Side-chain substitutions in a minibinder against SecB

The target was the protein-export chaperone SecB from Streptomyces.

Target sequence: MQTSAEYTESLRLASTLHESAYLRGIRLNSLEAKVVDRNPDPPYSVVTELSPSVSVGEKSITFDVAYEVKALADEDEVFHISCSFQAGYEHDLGEISLEMASTYGDVIVLATLHPYVRELVHRVSSDLGFPGLFLDNLDSKDLFRLLSEEKIRKGSTEDLA

Starting minibinder sequence: GSRFFTLYLLFFPGGRSRLVRVEVEADADDDDELVEAKERIVIRQDPYNPRAGTATIEITLTFRNADGDETRQTFVFEVTADGDDLTVRQVR

In silico complex, binder last:
């Protein structure tokens, strides 16, 4: 993406992909969980690491997102849950650039996977014997409003319209 | 030359998503090919204020020139949320 005009085009194309793409499936590809400290001193903090990747085919796009969620007590690990999810899409838009697919992944696919990760993290943390860890809600109305307003905004690195 | 990229990230503090926009200025020529874009996102939430949190966004771009030489550039941003207030600061 070389200019603001080219970036605006990429976002517009990613929005078009959102309107045309079909979600074919979501799969859990891996899951690992471990208790490190059975008797930690509350309160806990949560650190979440995400590592998205995308594969672009002729009429398909596949997103693989690795997650690592750690519960910490004063910087010491209490437990962790690592997982990866795959979301597969089909589309009929011809050749899709890496930039367009990555933008779609960052904006739409992460939001699509969130409820699956939220359910898994809550269930697994409870099964590990802790108060269920509950990832925050996702408000999709704000997401779509921000995408609409981005067509108008210029020149700021600060978020929120 | 400079090439500009704008990237988006969902950031979930306190029960609300935020679409974080960051602008990356990479040192690359127009005919260099962007062959890889990697993201590593680390989100920390405040356990006493679920509407507050931080994230670190690490973006690594790999360019390939006409000779096939690859170079990597890494950019780091810090995102801070406090209620409805969200700020983004480039730290590298």

All structures and effects on binding are a prediction model's estimates, presumably reasonable but not measured.

The first mutant changed binder Ser17 to Val and ranked worse than the starting design, which was retained. From a loop, the serine had rested against target Leu138 and hydrogen-bonded to the backbone of target Asp139. Valine has no hydroxyl to make that bond, a plausible cause of the loss, although the mutant could not be placed reliably on the target.

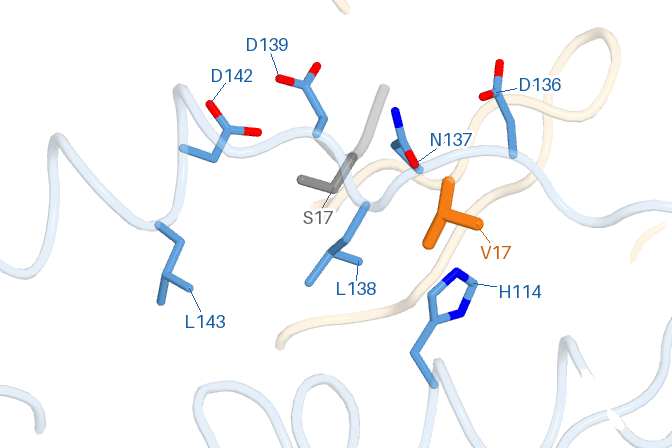
Ser17 to Val, with the old side chain in gray, the new one in orange and target residues, including Leu138 and Asp139, in blue. In every panel, a dashed line is a polar contact in that particular model; a bond that most other predictions lack is treated as absent in the text.

Changing Arg40 to Gln, in the binder's third strand, left predicted affinity about the same. A salt bridge to target Glu49 became a hydrogen bond, with packing preserved. Elsewhere, binder Ile43 gained contact with target Leu50, and binder Gln45 lost its hydrogen bond to target Asp136. The positive charge appeared dispensable, but the substitution was not kept.

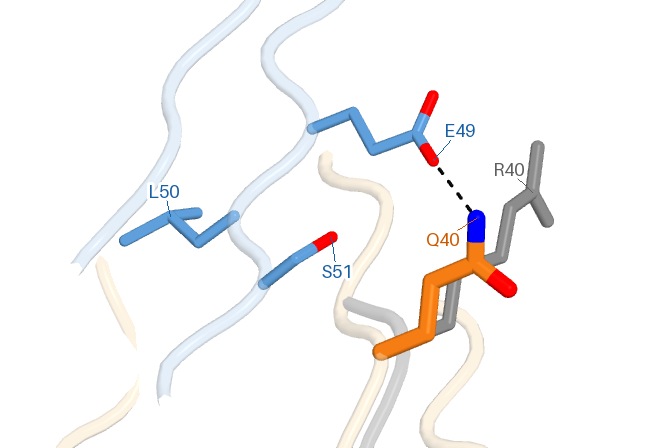
Arg40 to Gln, beside target Glu49, Leu50 and Ser51.

Leu9 to Phe and Arg16 to Ile, made together, ranked better, and the mutant became the best design so far. In the first strand, Leu9 had made no consistent contact, whereas the larger phenylalanine reached target Asp106. In the loop, Arg16 had only grazed target Asn137 and Asp139, and isoleucine found no lasting partner. Binder Ile43 also met target Leu50. The contacts pointed toward Phe9, but this pair alone could not assign the credit.

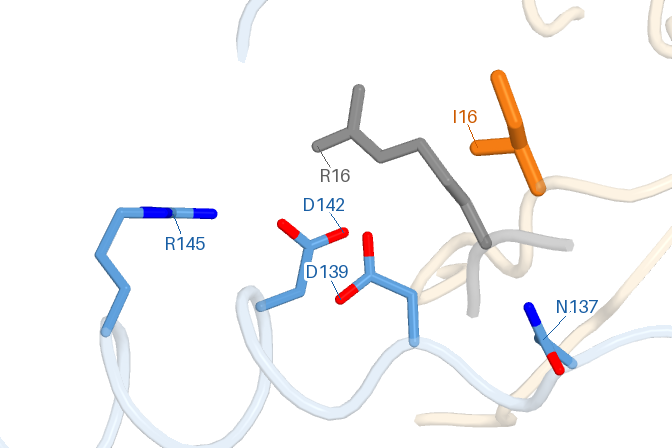
Arg16 to Ile, with target Asn137, Asp139, Asp142 and Arg145.

Arg18 to Lys, in the second strand, was predicted to be tolerated, without a gain, and was not carried forward. Both positively charged side chains merely brushed target Asp142, so the exchange probably had little to disturb.

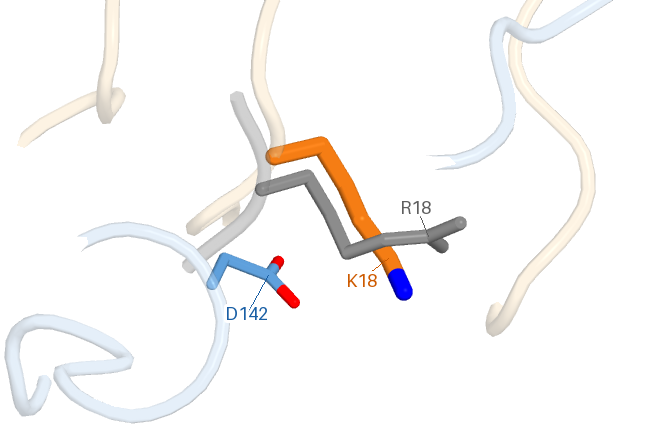
Arg18 to Lys, near target Asp142.

With Glu39 to Phe, predicted affinity decreased sharply. This third-strand glutamate had lain against target Pro52, close to the like charge of target Asp106. Removing a repulsion might have been expected to help, yet the mutant had no reliably modelled binding position. The ring may have been too bulky or too nonpolar for the site, and Glu39 stayed.

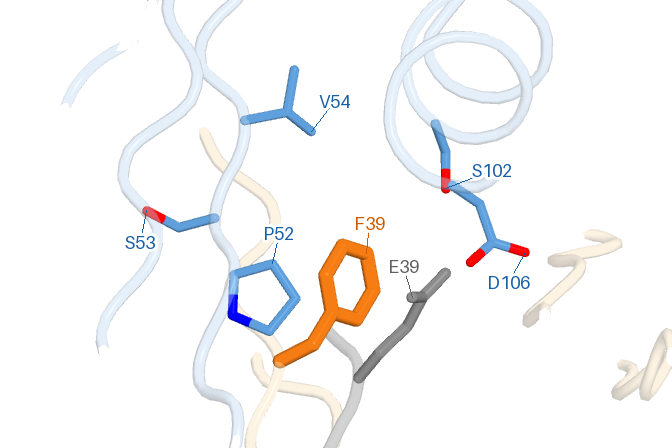
Glu39 to Phe, with target Pro52, Ser102 and Asp106.

Ala37 to Ile, on the same strand, was predicted to be advantageous and was kept. Alanine had scarcely reached Leu98 and Ser102 on a target helix. Isoleucine packed against that leucine, and binder Glu39 gained a hydrogen bond to that serine. The larger aliphatic group presumably covered hydrophobic surface that a methyl group had left open.

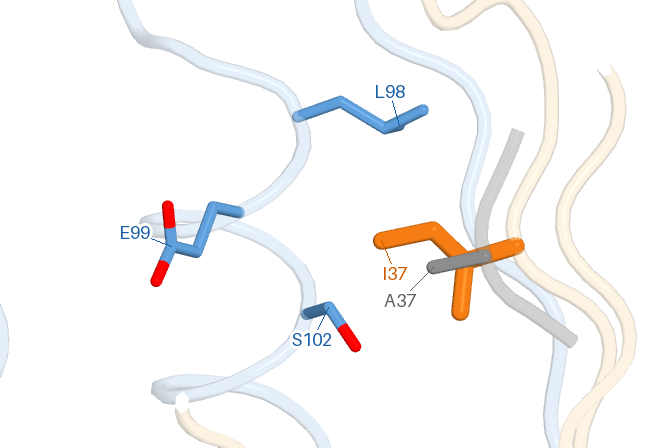
Ala37 to Ile, beside target Leu98, Glu99 and Ser102.

Leu7 to Phe, in the binder's first strand, increased predicted affinity and joined the best design so far. Leucine had made marginal contact with target Ser102, and phenylalanine only skimmed target Ser102 and Asp106. The neighboring binder Tyr8 gained packing against target Ser10. The benefit may have been indirect, as these light contacts did not clearly explain it.

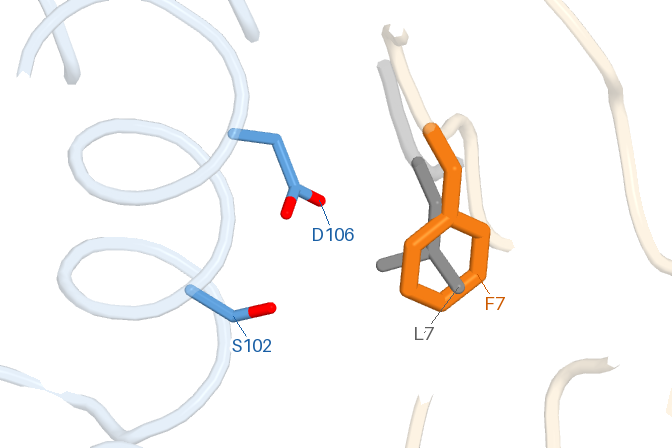
Binder Leu7 to Phe, with target Ser102 and Asp106.

A mutant combining Phe5 to Tyr with Ser17 to Thr ranked about level with the best design so far, and neither substitution was kept. In the first strand, tyrosine settled against target Glu99, which phenylalanine had hardly touched. Threonine preserved the hydrogen bond to the backbone of target Asp139 and packed against target Leu138, while binder Phe12 gained contact with target Asp136. Threonine resembles valine in shape but has a hydroxyl, so the contrast with Val17 suggested that the hydroxyl mattered.

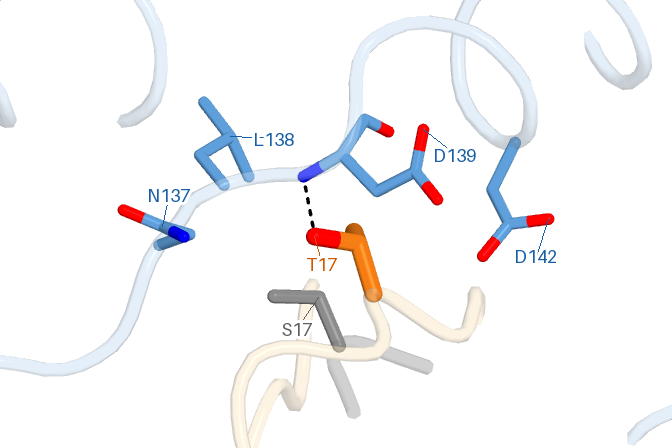
Ser17 to Thr, with target Asn137, Leu138, Asp139 and Asp142.

Arg21 to Lys made no appreciable difference to the ranking and was set aside. This second-strand position traded a glancing contact with target Glu6 for packing against target Tyr7, apparently an exchange of little value.

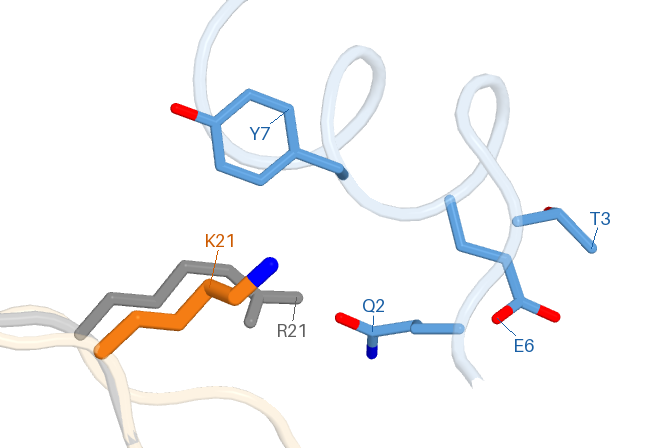
Arg21 to Lys, near target Glu6 and Tyr7.

Gln45 to Phe was predicted to be severely damaging and was discarded. The third-strand glutamine had made a backbone hydrogen bond with target Val46 and a side-chain hydrogen bond to target Asp136. Phenylalanine kept the former, lost the latter and leaned on target Asn137, and the binder shifted. Binder Arg3, Tyr8 and Asp46 gained contacts with target Glu99, Leu143 and Ser45, respectively, while binder Tyr8, Pro47 and Tyr48 lost theirs with target Ser10, Ser45 and Pro43. Fitting a ring in place of the amide seemed to force a poorer overall arrangement.

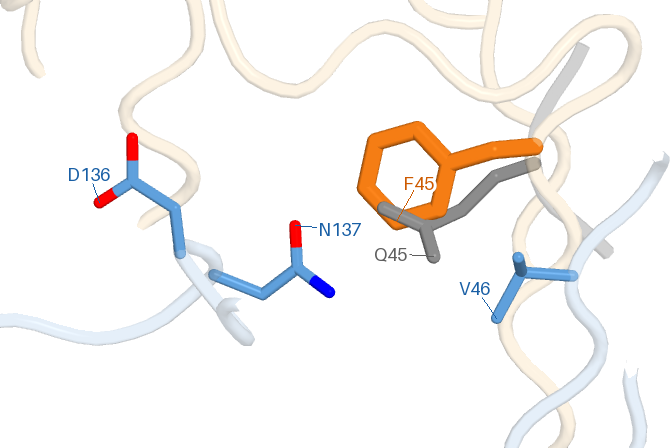
Binder Gln45 to Phe, with target Val46, Asp136 and Asn137.

Predicted affinity held steady when Phe12 to Pro was paired with Tyr48 to Phe, both in binder loops. Phe12 had rested on target Leu138, whereas proline lay against target Asp136. Either ring at position 48 contacted target Pro43, and binder Tyr8 lost its contact with target Ser10. Both loop positions appeared to have some latitude, although opposing effects could have cancelled. The pair was not retained.

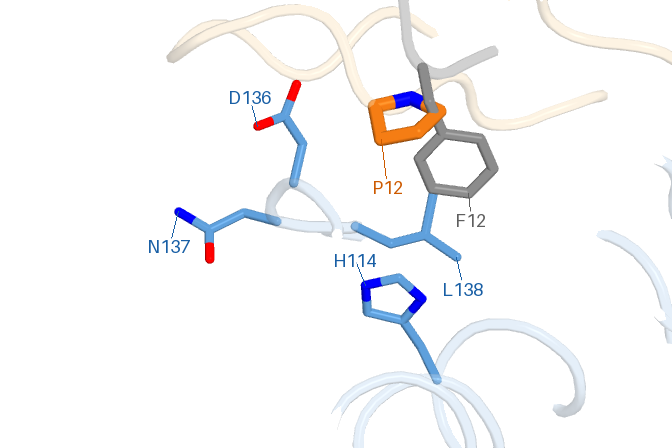
Phe12 to Pro, with target His114, Asp136, Asn137 and Leu138.

The loop substitution Gly15 to Lys ranked about the same and was also left behind. Glycine had lightly touched target Asp136 and Asn137. Lysine only grazed the aspartate and formed no salt bridge, which may be why the complementary charge added nothing. Binder Ile41 picked up a contact with target Pro52.

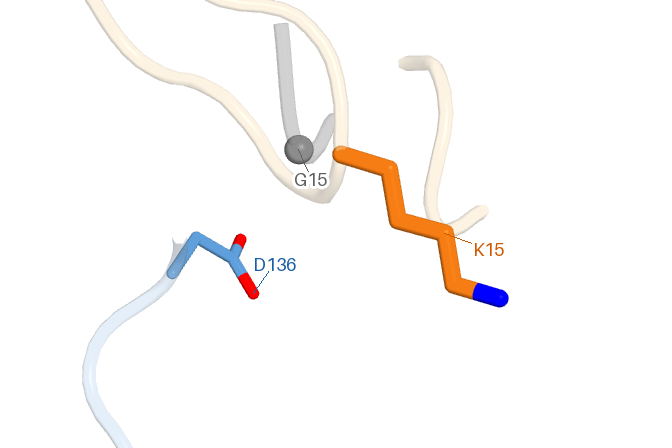
Gly15 to Lys, near target Asp136.

Leu34 to Arg together with Arg40 to Tyr ranked far worse, so both third-strand residues stayed as they were. Position 34 gave up hydrophobic contact with target Leu98 for packing and a salt bridge with target Glu99. Tyr40 still lay against target Glu49, with a hydrogen bond replacing the salt bridge, and binder Ile43 gained contact with target Leu50. Because glutamine at position 40 had made a similar trade harmlessly, the loss of Leu34 or the bulk of tyrosine seemed a likelier cause, but neither was tested alone.

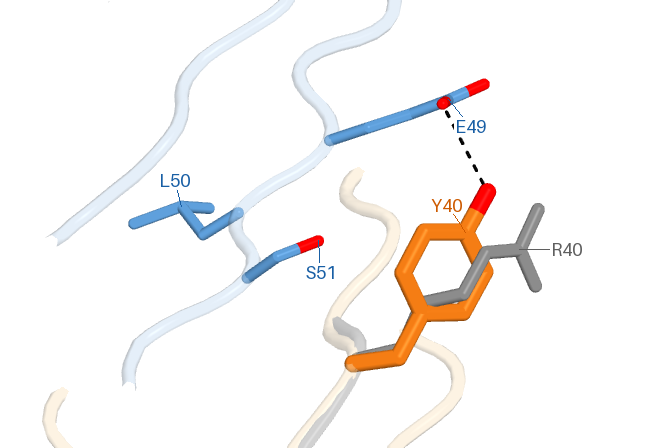
Arg40 to Tyr, beside target Glu49, Leu50 and Ser51.

Changing binder Leu10 to Tyr increased predicted affinity and gave a new best design so far. This first-strand leucine had contacted target Leu138. Tyrosine kept that contact, added Val107 and Leu110 on a target helix, and hydrogen-bonded to the backbone of that valine. Binder Phe12 also gained contact with target Asp136. A ring tipped with a hydroxyl seemed well suited to a hydrophobic patch with an accessible backbone group. The gain came even though binder Gln45 lost its hydrogen bond to target Asp136 and binder Tyr48 parted from target Pro43.

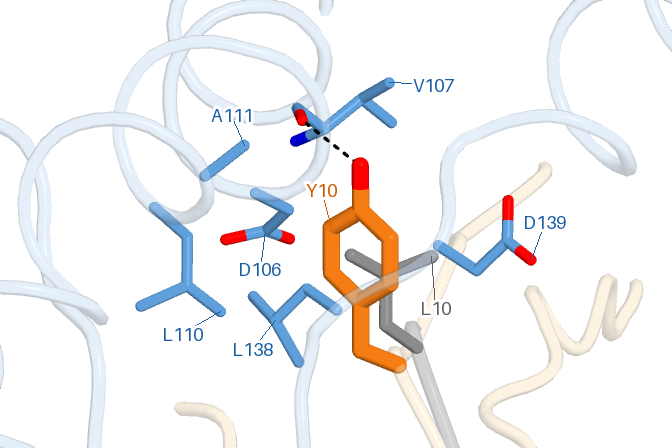
Binder Leu10 to Tyr, with target Val107, Leu110, Ala111 and Leu138.

The combination of Leu19 to Tyr and Ile41 to Lys was predicted to be highly damaging and was dropped. In the second strand, Leu19 had packed against target Val107 and Leu143. Tyrosine kept both contacts, added packing with target Asp142 and Leu146, and hydrogen-bonded to the backbone of target Val107, but lacked the bond from the leucine's backbone to target Asp142. In the third strand, Lys41 preserved backbone pairing and packing with target Leu50 and added a salt bridge to target Asp106.

Around these changes, binder Tyr10 lost its packing with target Val107, binder Ser17 moved its hydrogen bond from the backbone of target Asp139 to that of Asn137, and binder Tyr48 regained target Pro43. Crowding between Tyr10 and Tyr19, or the cost of partly burying a lysine, could have outweighed the new contacts. The two effects were not separated.

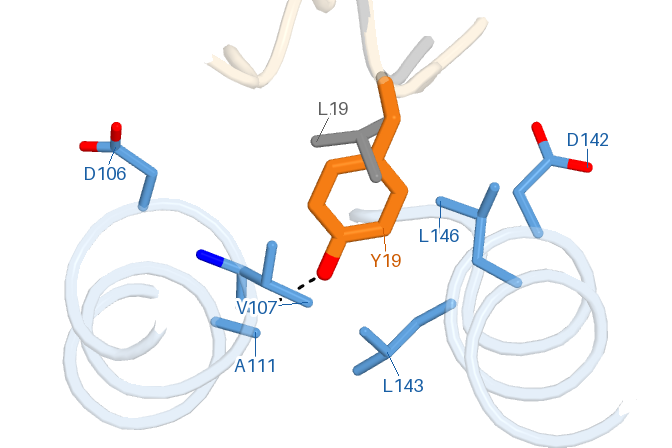
Leu19 to Tyr, with target Val107, Asp142, Leu143 and Leu146.

Ile16 to Arg, which restored the starting loop residue, left the ranking essentially unchanged, and isoleucine was retained. Neither side chain held a persistent contact with the target, although binder Tyr48 again met target Pro43. This indifference suggested that Phe9 had supplied the earlier gain when positions 9 and 16 changed together.

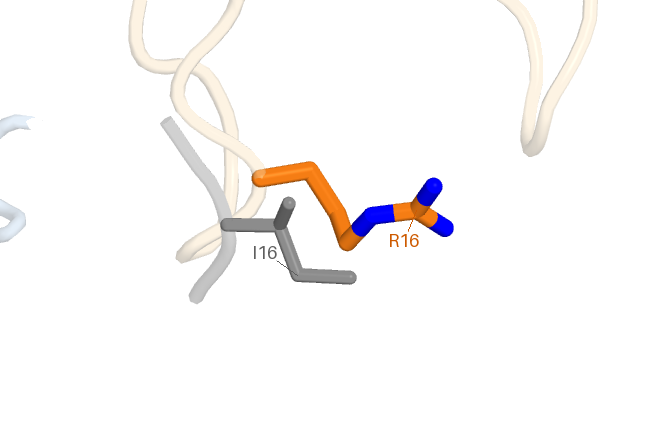
Ile16 to Arg, with no target residue near enough to be drawn.

The best design overall carried Leu7 to Phe, Leu9 to Phe, Leu10 to Tyr, Arg16 to Ile and Ala37 to Ile. It ranked far better than the starting design, and its interface was predicted with confidence.

Final minibinder sequence: GSRFFTFYFYFFPGGISRLVRVEVEADADDDDELVEIKERIVIRQDPYNPRAGTATIEITLTFRNADGDETRQTFVFEVTADGDDLTVRQVR

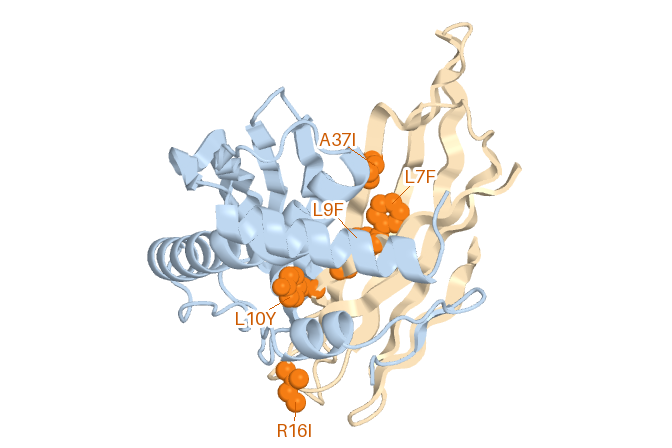
The whole final complex, with the target in pale blue, the binder in pale orange and the side chains that differ from the start as orange spheres.

The predictions favored a binder that paired with a target strand while covering the hydrophobic surface nearby. The backbones of binder Ile41, Ile43 and Gln45 bonded to those of target Leu50, Thr48 and Val46. Binder Tyr8, Tyr10, Phe12 and Leu19 together covered target Leu11, Val107, Leu110, Leu138 and Leu143. Larger side chains were preferred at selected binder sites: tyrosine at 10, for both packing and a hydrogen bond, isoleucine at 37 against target Leu98, and phenylalanine at 7 and probably 9, although neither of those rings held a firm target contact in the final model.

The predictions also favored a small hydroxyl-bearing residue at binder position 17, glutamate at 39 and glutamine at 45, while position 40 accepted arginine or glutamine. Positions 15, 16, 18 and 21 were indifferent to the substitutions tried. The changes to avoid were valine at 17, phenylalanine at 39 or 45, and the pairs Arg34 with Tyr40 and Tyr19 with Lys41. Each of those pairs put a charge in place of a hydrophobic contact residue, and each greatly decreased predicted affinity despite forming a new salt bridge.